# Interface replacements in a minibinder against a hydrogenase expression/formation protein

The target is a hydrogenase expression/formation protein from Rhodocyclales.

Target sequence: MTSPDALENALQRLAQRDGFQRLEASDLPAFAAAPGTAVLLLTDDPVRCPEAWDMVVVLPEALKAVPGLRPAVAAPEASRAIAAGFGITRYPALLVLRGEGAAPGHDYVGALEGMRDWQVLVQSLATLAAAPAGRRPGIGIPVLGAGPSSCH

Starting binder sequence: MTLEEELAEMLFESNDVFIELIEKGKITPDEALKIMKYLREKAKDNEDFIKILYDEMIKLKKKYLGIN

This is the structural model for those sequences.
Amino acid sequence: MTSPDALENALQRLAQRDGFQRLEASDLPAFAAAPGTAVLLLTDDPVRCPEAWDMVVVLPEALKAVPGLRPAVAAPEASRAIAAGFGITRYPALLVLRGEGAAPGHDYVGALEGMRDWQVLVQSLATLAAAPAGRRPGIGIPVLGAGPSSCH
Amino acid sequence: MTLEEELAEMLFESNDVFIELIEKGKITPDEALKIMKYLREKAKDNEDFIKILYDEMIKLKKKYLGIN
Repeated sequence: MTSPDALENALQRLAQRDGFQRLEASDLPAFAAAPGTAVLLLTDDPVRCPEAWDMVVVLPEALKAVPGLRPAVAAPEASRAIAAGFGITRYPALLVLRGEGAAPGHDYVGALEGMRDWQVLVQSLATLAAAPAGRRPGIGIPVLGAGPSSCH
Repeated sequence: MTLEEELAEMLFESNDVFIELIEKGKITPDEALKIMKYLREKAKDNEDFIKILYDEMIKLKKKYLGIN
């Protein structure tokens, strides 16, 4: 089995069994503007970032624990295009949007970057599901704090 | 096929095993994440370890799903 078949099978499983919408970057405006709160799984190449695909296993379960979110997933190329618009640099990422009735570019609730332990994943999703939407973050030069902790 | 491509395919195939184990209530999502992280740490940069990972996935299927 080749890597493209395995990737396609994972995306099909999310769509067919778990109710995820598959998004290209051009689908994002309509997806974000639809009613409710959306969560979009951003992925990376499985050779480069295999841990990004642990979300195939656990995100559907986390969404049972935090009901009411509209789930979607983007393949790696689409994910890179979408992530650029939100300043997301680490995979996997969950992008949470609520654009119904919002001004353009004010549909951003928040993001979770990187793979997290189960409890943090569930708690972070619950927090984001309750949070207000606001302006999308810009892409710019990071402003680092006094400490050495930023990797940007 | 490169080693990295083989590893990626094995990790995707293992996802199906973990999904089934969770669906049947044999492990929790928390446990699945811990096991996947552990197996990935054991597999990094080791060509012989791909065979070991494959064998471990077969053992998990047999142990928890009763597959002949």

All structures and binding effects described here are computed predictions; none has been measured.

(1) Asn15Asp + Leu33Glu changes both interface helices of the starting binder, the first incumbent. In helix 1, Asn15 hydrogen-bonds to the backbone of target Trp53 and touches target Val57; in helix 2, Leu33 sits against target Asp54, Val58, Met115 and Trp118. The variant ranks far lower and cannot be placed reliably on the target. Both new carboxylates would face largely nonpolar surroundings near target Asp54, so either could be responsible.

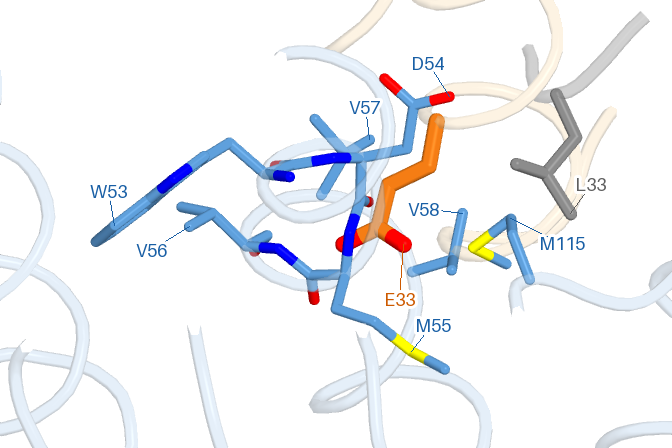
Leu33Glu overlaid on the incumbent's pose near target Asp54, Val58 and Met115, with the old side chain gray, the new one orange and target residues blue. Only one of the repeated predictions is pictured each time, with dashes for its possible hydrogen bonds; the description keeps to bonds found in a majority of the models.

(2) In Asn15Met + Asp16Gln + Arg40Phe, the replaced residues are Asn15, bonded to target Trp53, and Asp16 and Arg40, which form salt bridges with target Arg13 and Asp54, respectively. The calculation strongly disfavors the combination. No dependable binding geometry emerges. Losing these polar interactions together may be too costly, although none is shown to be essential alone.

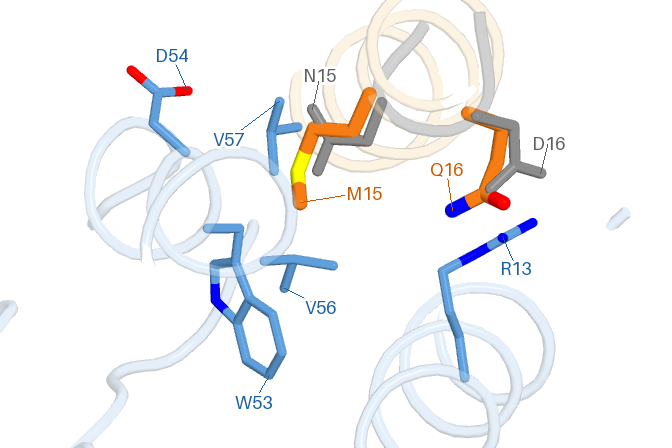
Asn15Met and Asp16Gln overlaid on the incumbent's pose near target Arg13, Trp53 and Val57.

(3) Glu4Ile + Glu9Thr + Pro29His alters both ends of the interface. Glu4 touches target Val47, Glu9 hydrogen-bonds to the backbone of target Thr2 and Ser3, and Pro29 rests against target Glu61 and Trp118. A much weaker binder is expected. Its position on the target is uncertain, which leaves the cause open; one possibility is that histidine fits poorly where the compact proline ring sits.

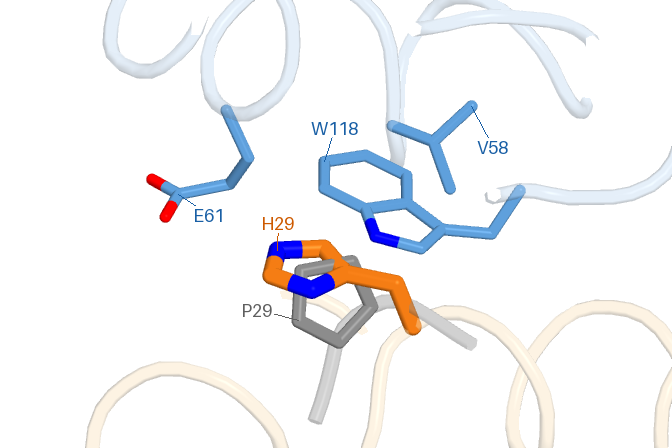
Pro29His beside target Val58, Glu61 and Trp118.

(4) Glu4Ser + Asp30Glu shortens the side chain touching target Val47 and lengthens one touching target Trp118. The pair is predicted to be harmless but offers no gain, so the incumbent stays. Ser4 only grazes the valine, while Glu30 keeps the tryptophan contact. The long side chain at binder position 4 thus appears dispensable, and position 30 seems to accept either acid.

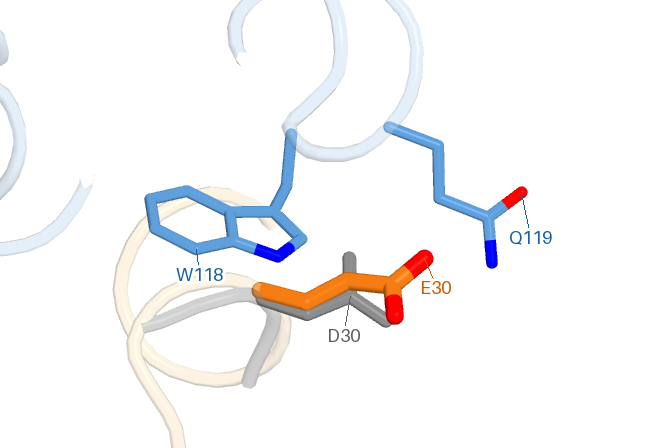
Asp30Glu beside target Trp118 and Gln119.

(5) Phe12Tyr + Arg40Val replaces the ring that sits among target Ala6, Leu7, Ala10, Pro46 and Trp53, along with the arginine that contacts target Glu51 and Asp54. This variant ranks lower. Tyr12 gains a hydrogen bond to target Trp53 but loses target Leu7 and Ala10, and Val40 retains only target Glu51. The hydroxyl may keep the ring from settling into its nonpolar pocket, though its effect cannot be separated from that of the lost salt bridge.

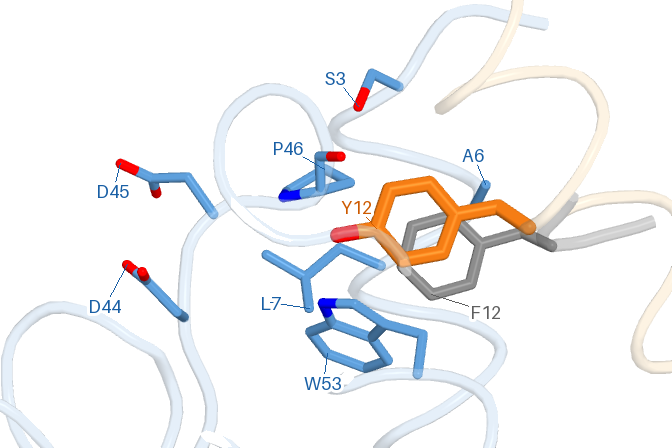
Phe12Tyr among target Ala6, Leu7, Pro46 and Trp53.

(6) Ile22His + Lys37His involves an isoleucine lying against target Glu61 and a lysine paired with target Asp117. The ranking is essentially unchanged, and neither replacement is kept. His22 hydrogen-bonds to the glutamate, whereas His37 makes no lasting target contact. Either the salt bridge contributes little or the new hydrogen bond offsets its loss.

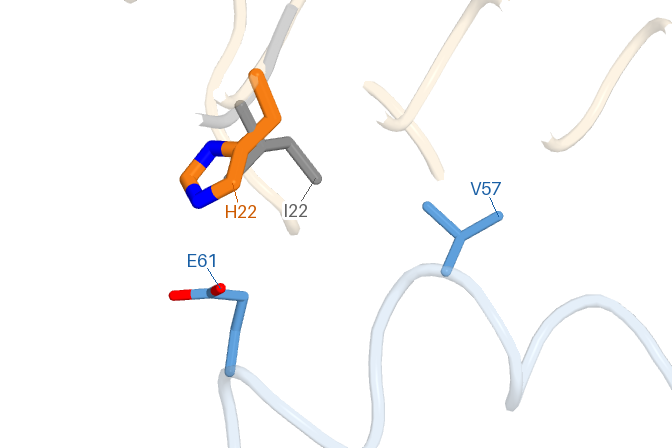
Ile22His beside target Val57 and Glu61.

(7) Glu4Ile + Asp30Val + Leu33Trp changes the contact with target Val47 and two neighbors of target Trp118, of which Leu33 also reaches target Asp54, Val58 and Met115. Together they are expected to reduce affinity sharply. The model finds no reliable arrangement of the complex. Tryptophan may be too bulky for the leucine's site, but the other replacements could also contribute.

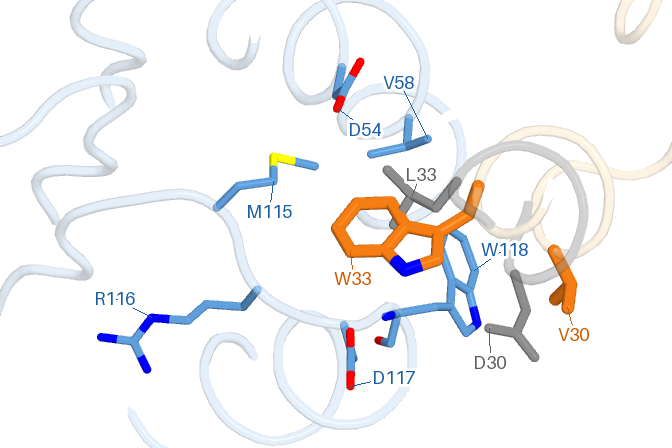
Leu33Trp and Asp30Val near target Val58, Met115 and Trp118.

(8) In Glu5His + Asn15Trp, the outgoing glutamate only brushes target Ser3 and Val47, and the asparagine bonds to the backbone of target Trp53. The variant ranks about level with the incumbent, which remains in place. His5 touches target Val47, and Trp15 lies against target Asn9, Ala10 and Arg13, while binder Ala8, Leu11 and Phe12 lose some packing. The broad indole surface plausibly makes up for these losses and for the missing hydrogen bond.

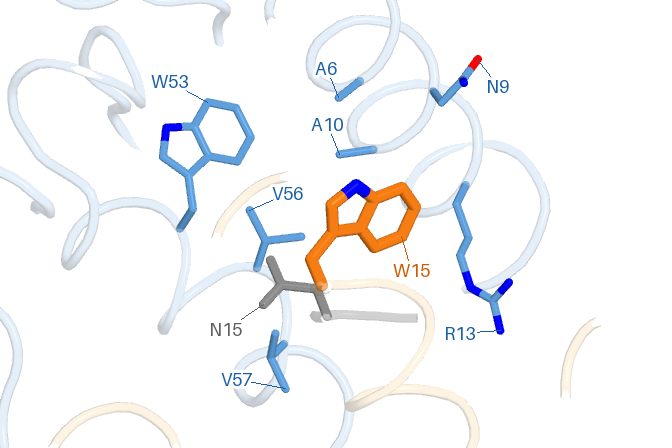
Asn15Trp near target Asn9, Ala10, Arg13 and Trp53.

(9) Ile22Tyr + Asp30Val replaces residues that touch target Glu61 and Trp118, respectively. The pair is predicted to be harmful. Both contacts persist, and Tyr22 adds a hydrogen bond to the backbone of target Val57, but binder Leu33 loses target Asp54 and Met115. The binder may shift enough to loosen helix 2, outweighing the added bond.

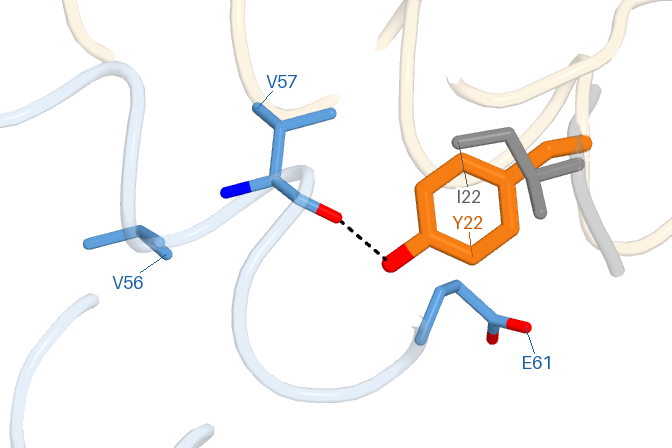
Ile22Tyr beside target Val56, Val57 and Glu61.

(10) Met1Gln + Met36Arg changes the binder's first residue, which scarcely reaches target Met1, and a helix 2 methionine lying on target Asp54 and Val57. The variant ranks higher and becomes the incumbent. Gln1 hydrogen-bonds to the backbone of target Met1, and Arg36 forms a salt bridge with target Asp54, although the bridge from binder Asp16 to target Arg13 is lost in this model. Arginine probably suits the site because it keeps a long side chain while complementing the acid's charge, but it is not tested alone.

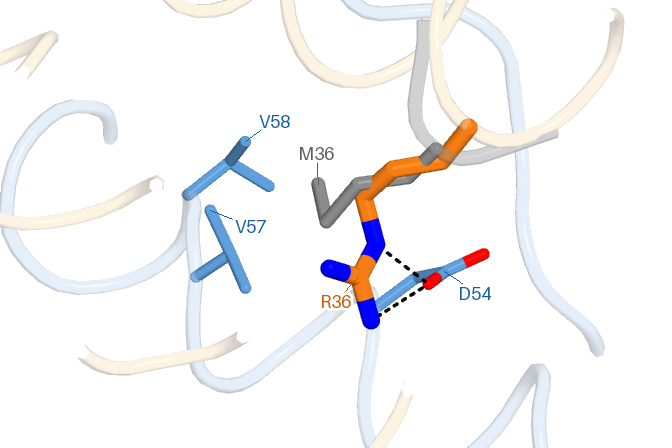
Met36Arg beside target Asp54, Val57 and Val58.

(11) Met10Lys + Asn15Glu + Asp30Glu affects a methionine without stable target contact, the asparagine at target Trp53 and Val57, and the aspartate at target Trp118. It is heavily disfavored by the calculation. Lys10 stays off the target, Glu30 keeps its contact, and Glu15 loses the hydrogen bond and only skims the surface. Since Asp30Glu is tolerated in variant 4, suspicion falls on Glu15, whose carboxylate cannot donate a hydrogen bond and offers little nonpolar surface in exchange.

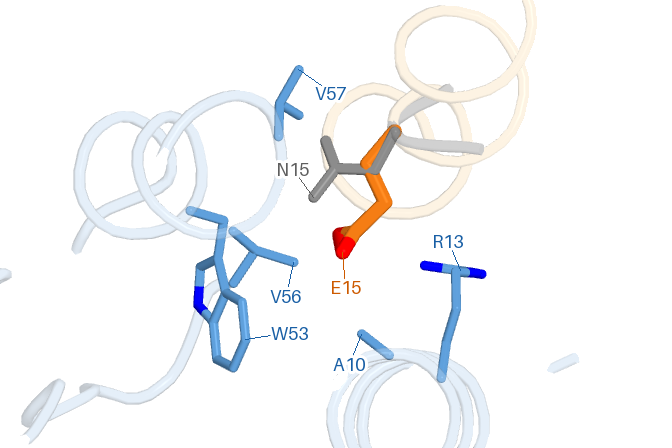
Asn15Glu near target Ala10, Arg13, Trp53 and Val57.

(12) Glu9Asp + Leu33Glu shortens a residue now contacting target Met1 and Thr2 and replaces the leucine against target Asp54, Val58, Met115 and Trp118. The variant is expected to be a far weaker binder, and its placement is unresolved. Leu33Glu is shared with variant 1, which suggests that this hydrophobic patch resists a buried charge, particularly beside target Asp54.

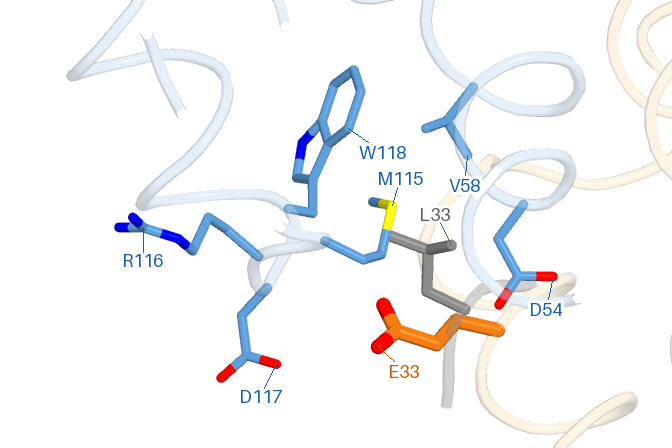
Leu33Glu overlaid on the incumbent's pose near target Asp54, Val58, Met115 and Trp118.

(13) Gln1Met + Ala8Met + Glu23Asp replaces the glutamine bonded to target Met1, a helix 1 alanine touching target Val47 and Pro50, and the glutamate paired with target Arg17. The calculation favors this set, and it is carried forward with Arg36. Met8 spreads across target Ser3, Pro46 and Val47; binder Glu4 and Leu7 also gain target Val47, and binder Leu11 regains target Pro50. Asp23 keeps the salt bridge but lies near the like charge of target Glu61, and binder Met1 makes no stable contact. Fuller packing around Met8 is the likeliest explanation, though no variant isolates it.

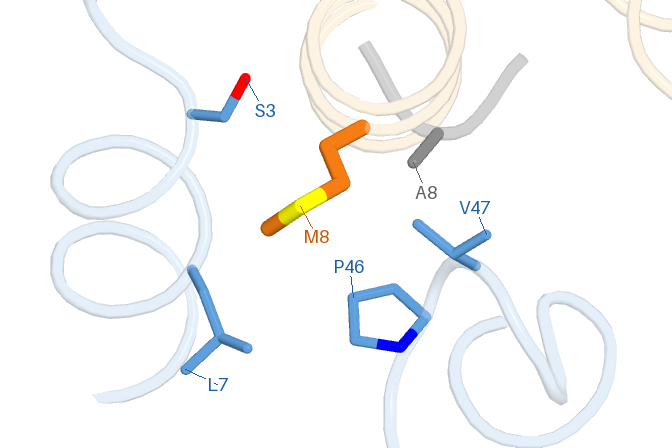
Ala8Met near target Ser3, Pro46 and Val47, with the previous binder overlaid on the new pose.

(14) In Glu6Ile + Glu9Lys + Asp30Glu, Glu6 has no regular target partner, Glu9 now only brushes target Met1, Thr2 and Ser3, and Asp30 touches target Trp118. The result ranks far below the incumbent. Contacts at the replaced positions change little, but binder Leu7, Met8 and Phe12 lose target Val47, Pro46 and Ala10, respectively. Making helix 1 less negative near the target's amino terminus may unsettle it, although the contacts do not clearly explain so large a drop.

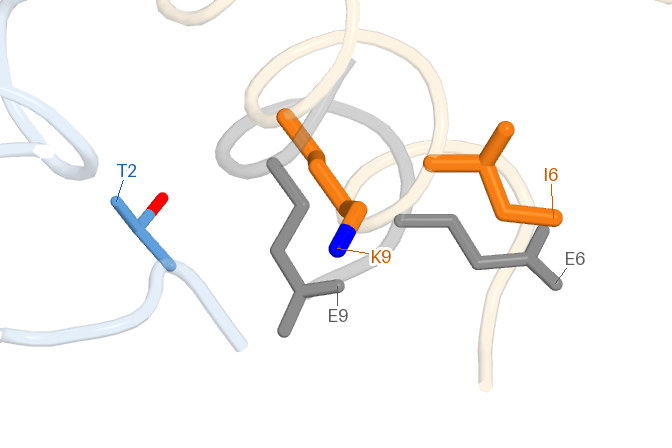
Glu9Lys and Glu6Ile with target Thr2, the incumbent overlaid on the variant's pose.

(15) Glu4Ile + Asp23Trp exchanges the acids that touch target Val47 and pair with target Arg17. A large reduction in affinity is expected. Ile4 comes away from the target, Trp23 lies on the arginine without a salt bridge, and binder Leu7, Met8 and Leu11 lose contacts along target Pro46 to Pro50. The missing charge pair may matter, but so may Glu4Ile, which also appears in the strongly disfavored variants 3 and 7.

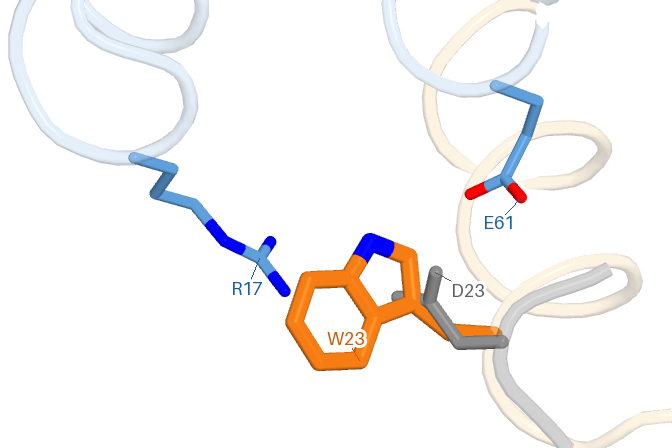
Asp23Trp beside target Arg17 and Glu61.

(16) Met8Ala + Asp16Glu + Arg36Met changes the methionine on target Ser3, Pro46 and Val47, the aspartate that again pairs with target Arg13, and the arginine paired with target Asp54. The set is predicted to be very harmful. Glu16 preserves its salt bridge, but Ala8 hardly reaches the target and Met36 offers only packing on target Asp54 and Val57. This supports the value of Met8, Arg36 or both, without dividing the credit.

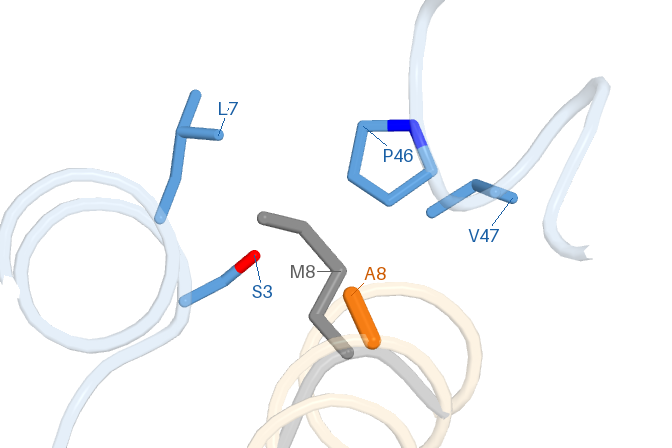
Met8Ala near target Ser3, Pro46 and Val47.

(17) Leu7Val + Glu9Gln + Arg40Glu replaces a leucine on target Val47, the glutamate near the target's amino terminus, and an arginine now bridging target Glu51 and Asp54. Predicted affinity is about the same, and the incumbent is retained. Val7 and Gln9 make only glancing contacts, and Glu40 sits close to both target acids. The contacts do not readily explain why this charge reversal is tolerated. Binder Arg36 may balance the local charge, or a new hydrogen bond from binder Asn46 to the backbone of target Val47 may compensate.

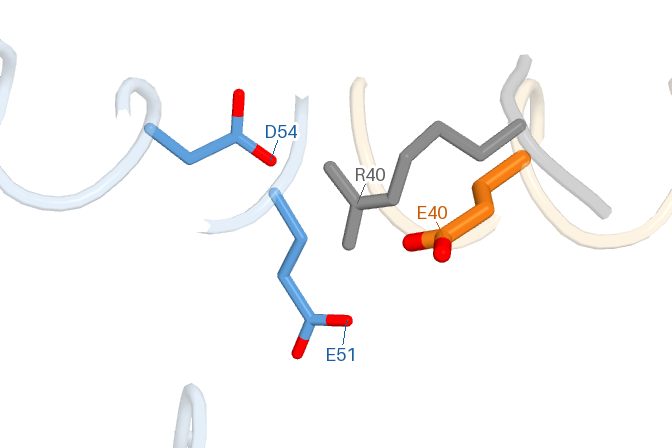
Arg40Glu beside target Glu51 and Asp54.

(18) Glu9His + Arg36His puts histidines in place of the glutamate brushing target Met1 to Ser3 and the arginine paired with target Asp54. The variant ranks much lower. His9 touches target Met1, His36 hydrogen-bonds to target Asp54, and binder Leu7 loses target Val47. A shorter, mostly neutral histidine is probably a poor substitute for arginine here, in keeping with variant 16, though His9 may share the cost.

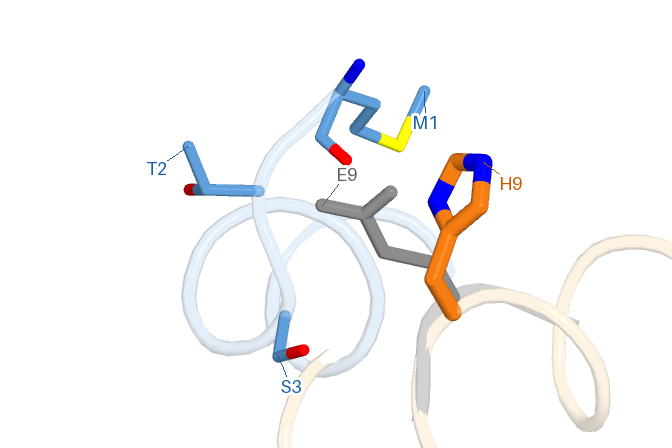
Glu9His near target Met1, Thr2 and Ser3.

Variant 13 is the best design overall. It differs from the start by Ala8Met + Glu23Asp + Met36Arg, ranks far higher than the start, and has a confidently predicted interface.

Final binder sequence: MTLEEELMEMLFESNDVFIELIDKGKITPDEALKIRKYLREKAKDNEDFIKILYDEMIKLKKKYLGIN

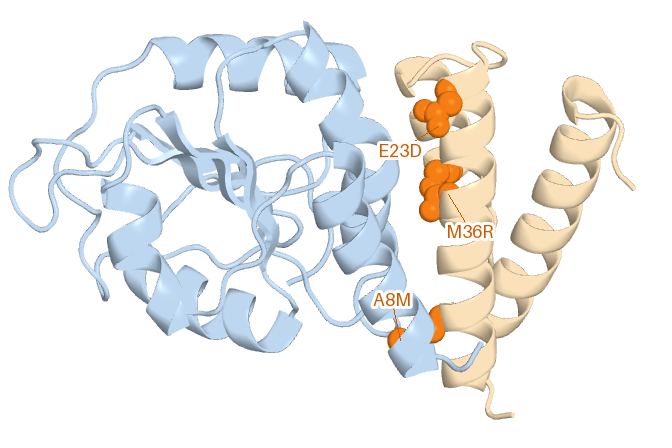
The final complex, with the target pale blue, the binder pale orange and the side chains that differ from the start as orange spheres.

Against this target, the predictions favor two hydrophobic contact regions flanked by complementary charges. In binder helix 1, they favor a long nonpolar side chain such as Met8 over target Pro46 and Val47, supported by binder Leu7 and Leu11, with Phe12 in the pocket beside target Trp53 and Ile19 on target Val57. In helix 2, they favor compact Pro29 and medium-sized, aliphatic Leu33 against target Val58 and Trp118. The preferred charge pattern places binder Arg36 opposite target Asp54 and acids at binder positions 16 and 23 opposite target Arg13 and Arg17. Binder position 15 accepts either a hydrogen-bonding asparagine or a broadly packing tryptophan. The salt bridges of binder Lys37 and, with Arg36 present, Arg40 appear more expendable.

The calculations argue against acids at binder positions 15 and 33, tryptophan at 23 or 33, tyrosine at 12 or 22, isoleucine at 4, histidine at 29, valine at 30 and removal of Arg36. At position 9, only glutamate and glutamine occur in variants that hold their rank. Because every variant combines replacements, each of these preferences is an inference, best supported where it recurs, as at binder positions 15, 33 and 36.